Scientist: The target is a phage gp6-like head-tail connector protein, with this sequence: MGMTSLSNVKTQLRLEEDFTEHDDFIESLIDAAQRSIERTYYCVLVDSQEALEKLPEGVRGFLIEPDTQLAARMMVAQWYLNPKGTSPDGDTPAQLGVEYLLFPLMEHTV

The starting minibinder is: MSKEELTEEALVEALREAREEVKENGGSFKDFPKQAFKVFREFRKEALKKGLKPKEVREILRRAPLKTMNDYLEELAQ

In silico complex, binder last:
Amino acid sequence: MGMTSLSNVKTQLRLEEDFTEHDDFIESLIDAAQRSIERTYYCVLVDSQEALEKLPEGVRGFLIEPDTQLAARMMVAQWYLNPKGTSPDGDTPAQLGVEYLLFPLMEHTV
Amino acid sequence: MSKEELTEEALVEALREAREEVKENGGSFKDFPKQAFKVFREFRKEALKKGLKPKEVREILRRAPLKTMNDYLEELAQ
């Protein structure tokens, strides 16, 4: 289920491994990042080739790989550090980096 | 982009050139994703015309932004 590991996100945020008070929140942000990517790019992200092959016909599936993993970490970090910084038009530097990483997943614009 | 440049390395170079052109024209980094989109479209179009399979093309397209990401992150840090 995870786009990235809790441990990888905590390392990026410079949180100590034994600081667990925000773990549930960070896990929810990791889940939110996956759902956000899936909604934005009209796709389903899977963590194995086997799962990719089991998707129903007509479903756009993509394997979770370093590009989506980095995008997820950037999204989670942005949300964790800037809870009031949501912008619907993607003006933040992190959002532009995520869009750049994920352009190849776009179906109807590429 | 010539047909001899239908490789991951060529795409990375084209993305870097697009980045530099935006900077030279005084554009903001909001303009770079638009230019990058054009580079991706052209690469995909030419690669499919030359006979690469859609899966191969998408794999190349997914890897190139990662290789250029250090440049992009340095710009964001300014």

Colleague: All structures and binding outcomes here are predictions, with no experimental measurements behind them.

Scientist: How do you rate S2H as a change to the binder?

Colleague: Neutral for binding, by prediction. Neither serine nor histidine at this loop position keeps in touch with the target. The starting design remains the running best.

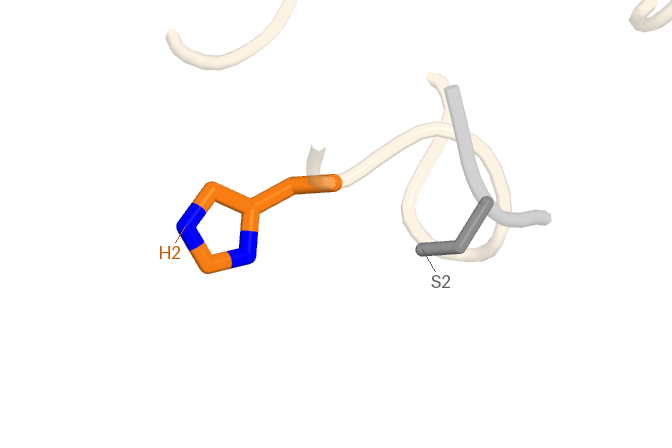
S2H, with the old binder overlaid on the new pose, has the old side chain in gray and the new in orange, while target residues, otherwise blue, are too distant to appear. Throughout, dashed lines are the polar contacts of just the one model drawn; only those that persist from model to model count as bonds in the text.

Scientist: Does the mutant with F32A and L61I hold the target more tightly?

Colleague: No, its predicted grip loosens greatly. Binder F32 in helix 2 rests against target Y100, and binder L61 in helix 3 against target P104. The mutant has no reliable pose. Losing the aromatic ring plausibly leaves a gap, but isoleucine's different branching could also matter.

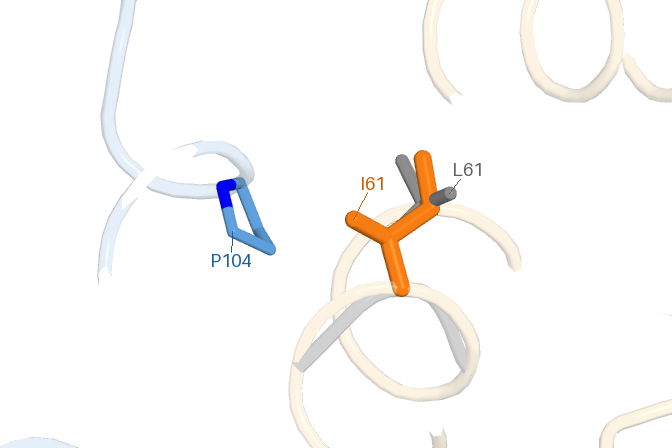
L61I, overlaid on the earlier design's pose, is shown beside target P104.

Scientist: Would P65L bind any differently from the running best?

Colleague: Yes, more weakly, as modelled. Binder P65 in helix 3 nestles against target Y100 and L101. The leucine mutant's placement is uncertain, but I suspect there is too little room for the larger side chain.

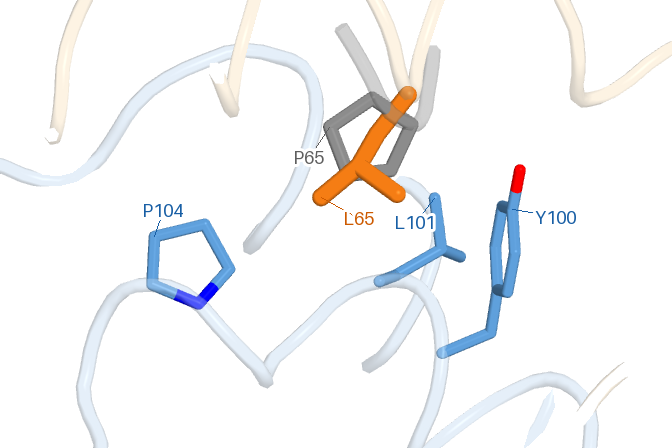
P65L is shown with target Y100, L101 and P104.

Scientist: With P33V, is binding tightened or loosened?

Colleague: Tightened, by prediction, making this the running best. Binder P33 in helix 2 lies against target F103, whereas valine only grazes target L96 and Y100. Binder Y72 now meets target Y100, although binder R58 loses its hydrogen bond to the target's P104 backbone and binder P65 leaves target L101. These contacts don't clearly explain the gain. Perhaps replacing proline, which lacks a backbone amide hydrogen, steadies the helix.

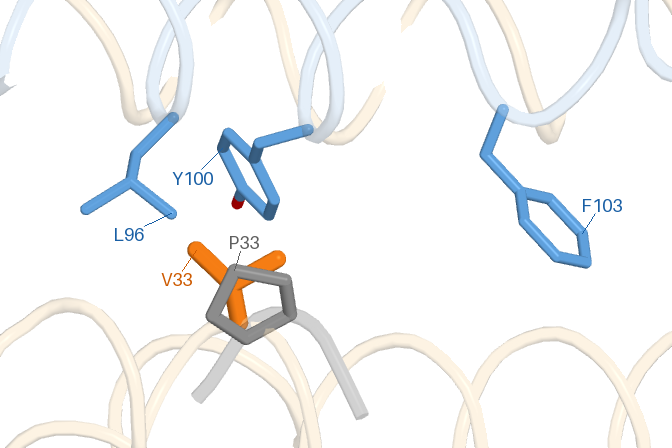
P33V is shown with target L96, Y100 and F103.

Scientist: What do F32W and R62D together do to binding?

Colleague: They weaken predicted binding sharply, leaving no dependable pose. Binder R62 in helix 3 forms a salt bridge with target D67, hydrogen-bonds to the target's L63 backbone, and lies along its E65, P104 and L105. Aspartate is shorter and would bring negative charge to an acidic patch. Tryptophan might also fit poorly against target Y100, so the blame can't be divided.

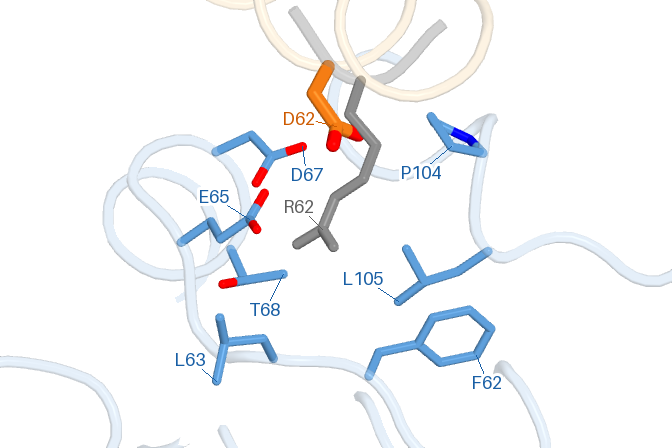
R62D is shown among target residues including L63, E65, D67, P104 and L105.

Scientist: How would you rate N70Q?

Colleague: Most likely neutral, the predictions say, so it isn't kept. Neither amide side chain at this helix 3 position engages the target consistently.

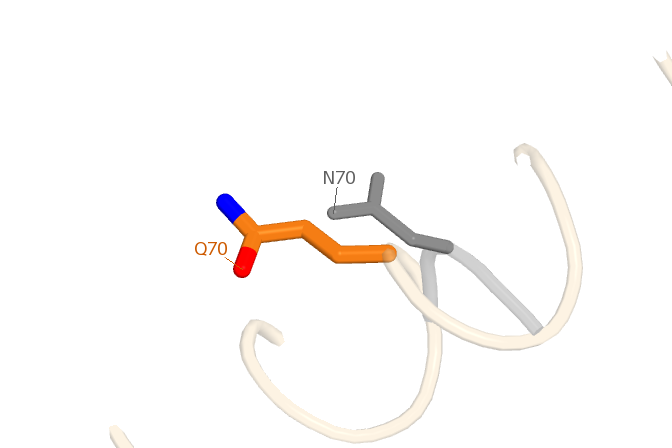
N70Q is shown with no target residue near enough to draw.

Scientist: Does combining F40L, P65W and T68V give a tighter hold?

Colleague: No, the computed hold is far looser, with no trustworthy pose. Binder F40 in helix 2 touches target Y100 and F103, while binder P65 presses on that tyrosine and binder T68 hydrogen-bonds to it. Leucine gives up an aromatic face, tryptophan adds bulk, and valine lacks threonine's hydroxyl. Any of these could disturb the fit around the tyrosine.

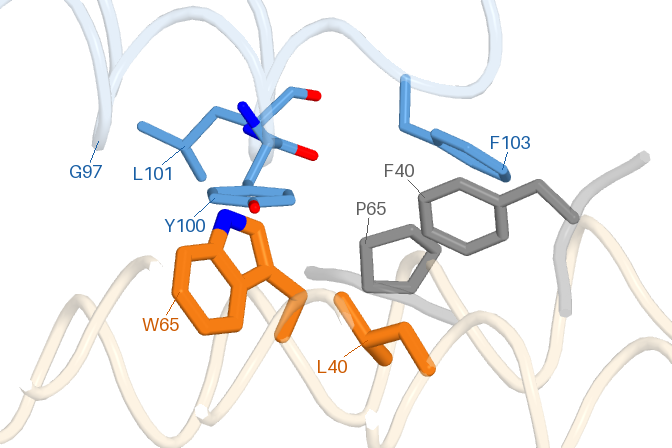
P65W and F40L are shown with target G97, Y100, L101 and F103.

Scientist: Would R62E with L66E change binding?

Colleague: Yes, it is predicted to be much weaker, and the mutant can't be placed reliably. Binder R62 pairs with target D67, and binder L66 in helix 3 covers target P66, D67 and L101. The glutamates probably repel that aspartate and suit the nonpolar surface poorly.

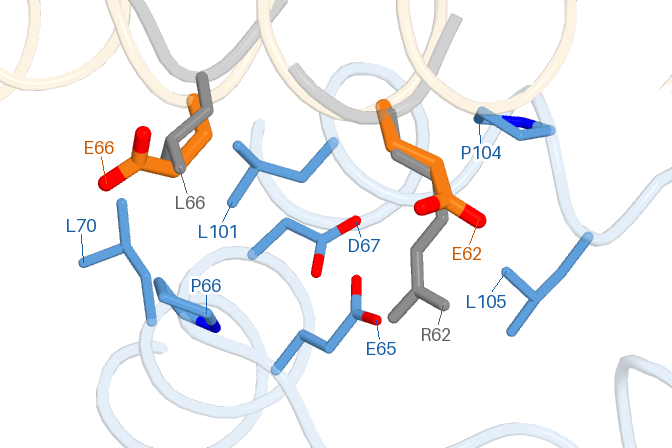
R62E and L66E are shown among target residues including E65, P66, D67 and L101.

Scientist: With F40M and L61M, does binding tighten or loosen?

Colleague: It tightens in the model, and both join P33V in the running best. Binder M40 keeps the phenylalanine's contacts with target Y100 and F103, while binder M61 reaches target F103 as well as P104. Binder V33 also settles against target Y100. Flexible methionines may mould better to this hydrophobic patch, though neither can be credited alone.

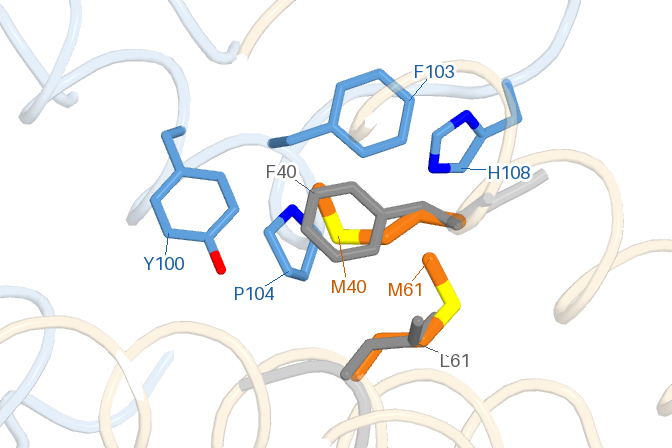
F40M and L61M are shown with target Y100, F103, P104 and H108.

Scientist: What do F29L, P65A and L66A do?

Colleague: They strengthen predicted binding, and all are carried forward. Binder L29 in helix 2 touches target P93 and L96, where phenylalanine met only L96. Binder A65 stays against target Y100, and binder A66 keeps target P66 and D67 but gives up L101.

Elsewhere, binder V33, F37 and R58 gain target L96, Y100 and P104, respectively, and R58 no longer sits near the like-charged target R60. Binder M40 loses target Y100, and binder M69 loses target M74. Alanine may favor a more regular helix 3, but the individual effects aren't separable.

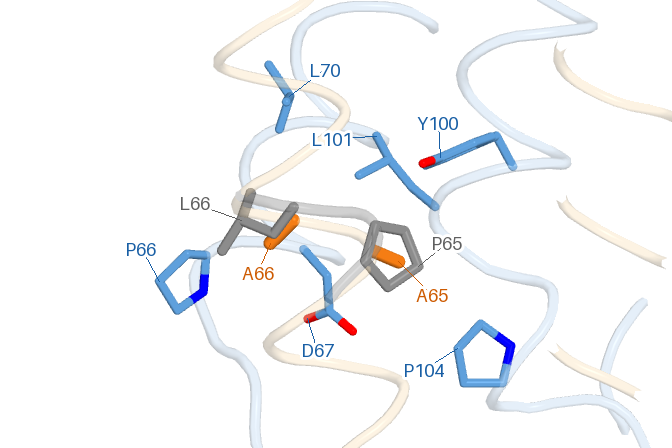
L66A and P65A are shown among target residues including P66, D67, Y100 and L101.

Scientist: How do you rate L29F, F37Y and R41P together?

Colleague: Neutral, as computed, so the running best stands. All lie in helix 2. Binder F29 keeps target L96 and trades P93 for G97. Binder Y37 retains target Y100 and F103, drops E99 and hydrogen-bonds to the Y100 backbone. Binder P41 touches target F103, as arginine did.

Binder M40 and M69 regain their lost contacts, but binder V33 leaves target L96 and Y100, and binder R58 again approaches target R60. Gains and losses may cancel.

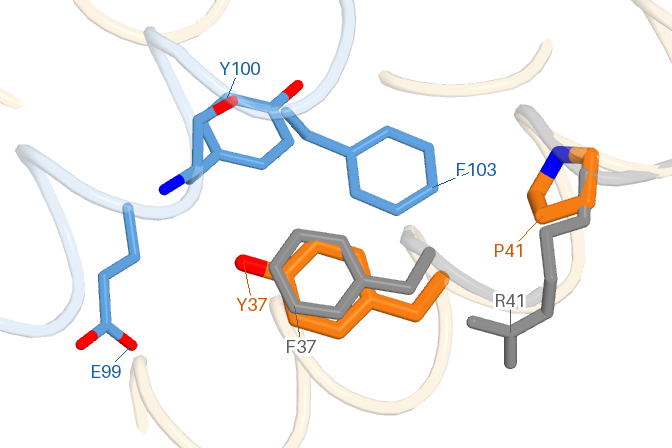
F37Y and R41P are shown with target E99, Y100 and F103.

Scientist: Does the A65S mutant hold on more tightly?

Colleague: Seemingly not; its predicted grip is similar, so alanine stays. Serine keeps the contact with target Y100, adds L101 and hydrogen-bonds to that leucine's backbone. It appears small enough to fit, but stripping water from its hydroxyl may offset the new bond.

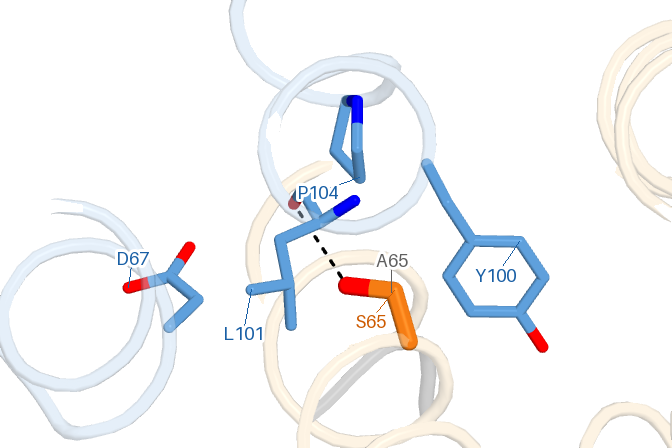
A65S is shown with target D67, Y100, L101 and P104.

Scientist: Would V57A bind any differently?

Colleague: Essentially no differently, by prediction, and it isn't adopted. This helix 3 position has no lasting target contact with either side chain.

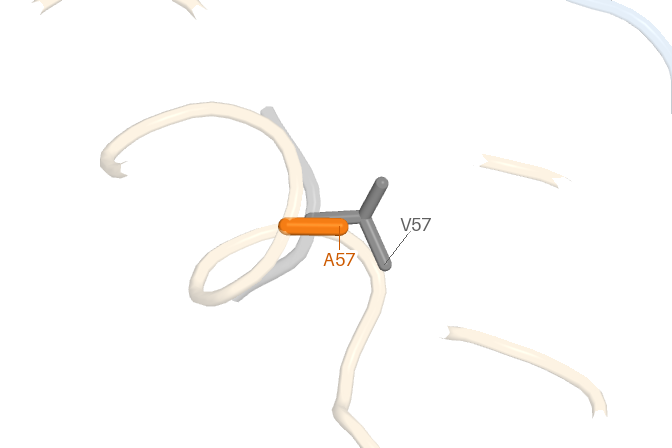
V57A is shown with no target residue within drawing range.

Scientist: Is binding tightened or loosened with V39I?

Colleague: Neither, in the model, so valine stays. Neither residue at this helix 2 position steadily touches the target. Binder V33 loses target L96, apparently at little cost.

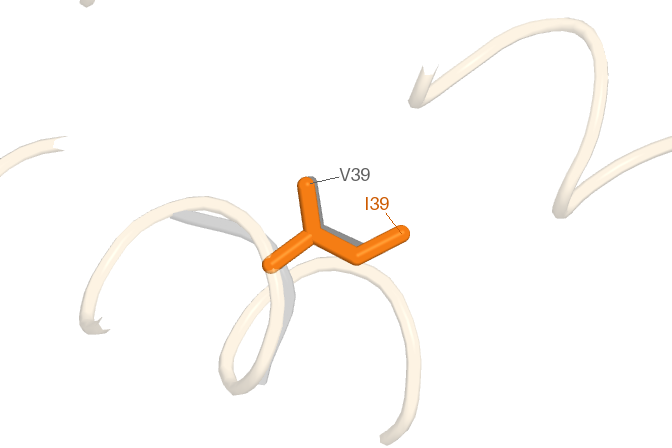
V39I is shown without any nearby target residue.

Scientist: What does K30Y do to binding?

Colleague: Nothing notable; predicted binding holds steady, and lysine stays. Binder K30 in helix 2 forms a salt bridge with target D91 and leans on target L96. Tyrosine keeps only the latter contact, suggesting that this bridge is dispensable.

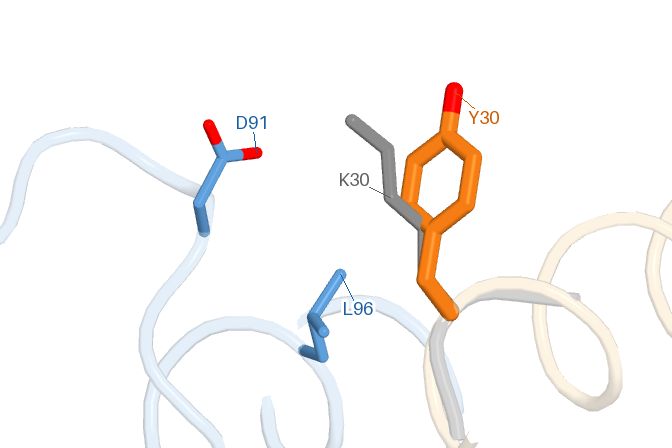
K30Y is shown with target D91 and L96.

Scientist: How would you rate M40L, R44Y and R62H?

Colleague: Very harmful to predicted binding, with no convincing pose. In helix 2, binder M40 meets target F103 and binder R44 meets target H108, and both fits could change. Histidine, shorter and mostly uncharged, is also unlikely to preserve binder R62's salt bridge to target D67.

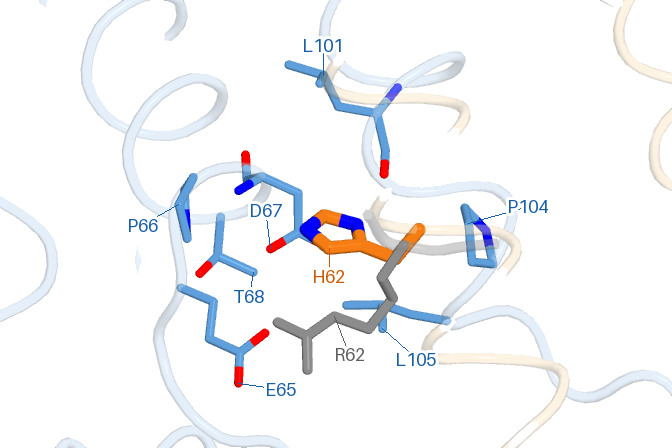
R62H, overlaid on the earlier design's pose, is shown among target residues including E65, D67, P104 and L105.

Scientist: Does the mutant with L48A, E59K and R62H grip more tightly?

Colleague: No, its modelled grip is far weaker and its placement uncertain. Binder L48 in helix 2 makes no regular target contact. Binder E59 in helix 3 sits near target E65, so lysine might have eased a repulsion. That leaves the loss of binder R62 as my main suspect, though it isn't isolated.

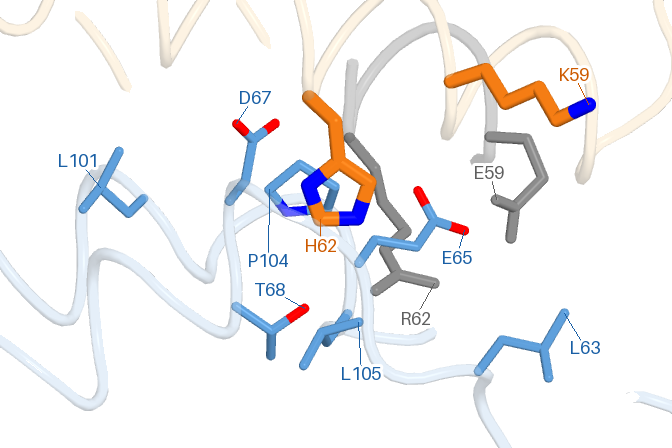
R62H and E59K are shown among target residues including L63, E65 and D67.

Scientist: Would L15K, M61R and R62L leave binding any different?

Colleague: Yes, far weaker by prediction, with no settled pose. Binder L15 in helix 1 only brushes target Y100, while binder M61 lies against target F103 and P104. Both nonpolar residues become charged, and leucine cannot supply binder R62's salt bridge or hydrogen bond. Each could contribute.

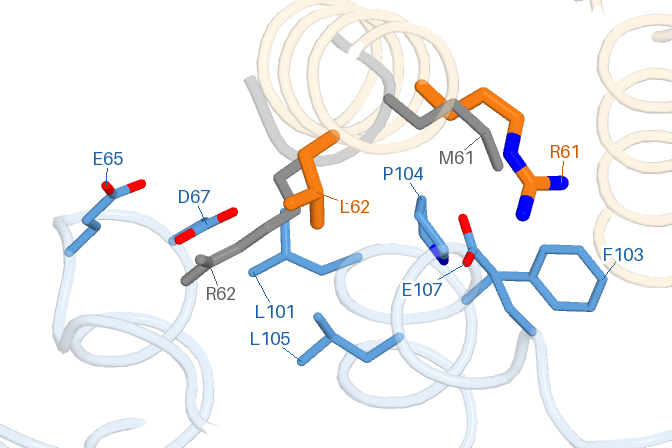
R62L and M61R are shown among target residues including D67, F103, P104 and L105.

Scientist: Which design comes out best overall?

Colleague: The one carrying F29L, P33V, F40M, L61M, P65A and L66A. It is predicted to bind far better than the start, with a confidently modelled interface: MSKEELTEEALVEALREAREEVKENGGSLKDFVKQAFKVMREFRKEALKKGLKPKEVREIMRRAAAKTMNDYLEELAQ

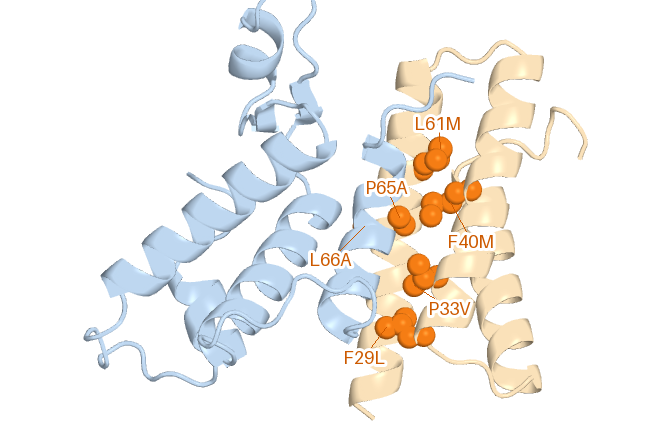
The final complex shows the target in pale blue and the binder in pale orange, with side chains changed from the start as orange spheres.

Scientist: So what does this target want from a binder?

Colleague: The predictions favor nonpolar coverage of the target's P93, L96, Y100, L101, F103 and P104. Binder L29, F32, V33, A36, F37 and M40 supply it from helix 2, and M61, A65 and M69 from helix 3, with binder T68 hydrogen-bonding to target Y100. On the binder, they prefer valine over proline at 33, methionines together at 40 and 61, and a small residue at 65.

They also favor keeping binder R62 against target D67 and the L63 backbone. Every mutant replacing it fares far worse, although each carries other substitutions too. They argue against bulk at binder 65 and, less certainly, against acids at 62 and 66, charge at 61, or replacing F32. An extra hydrogen bond need not help, and single substitutions away from the interface bring no predicted gain.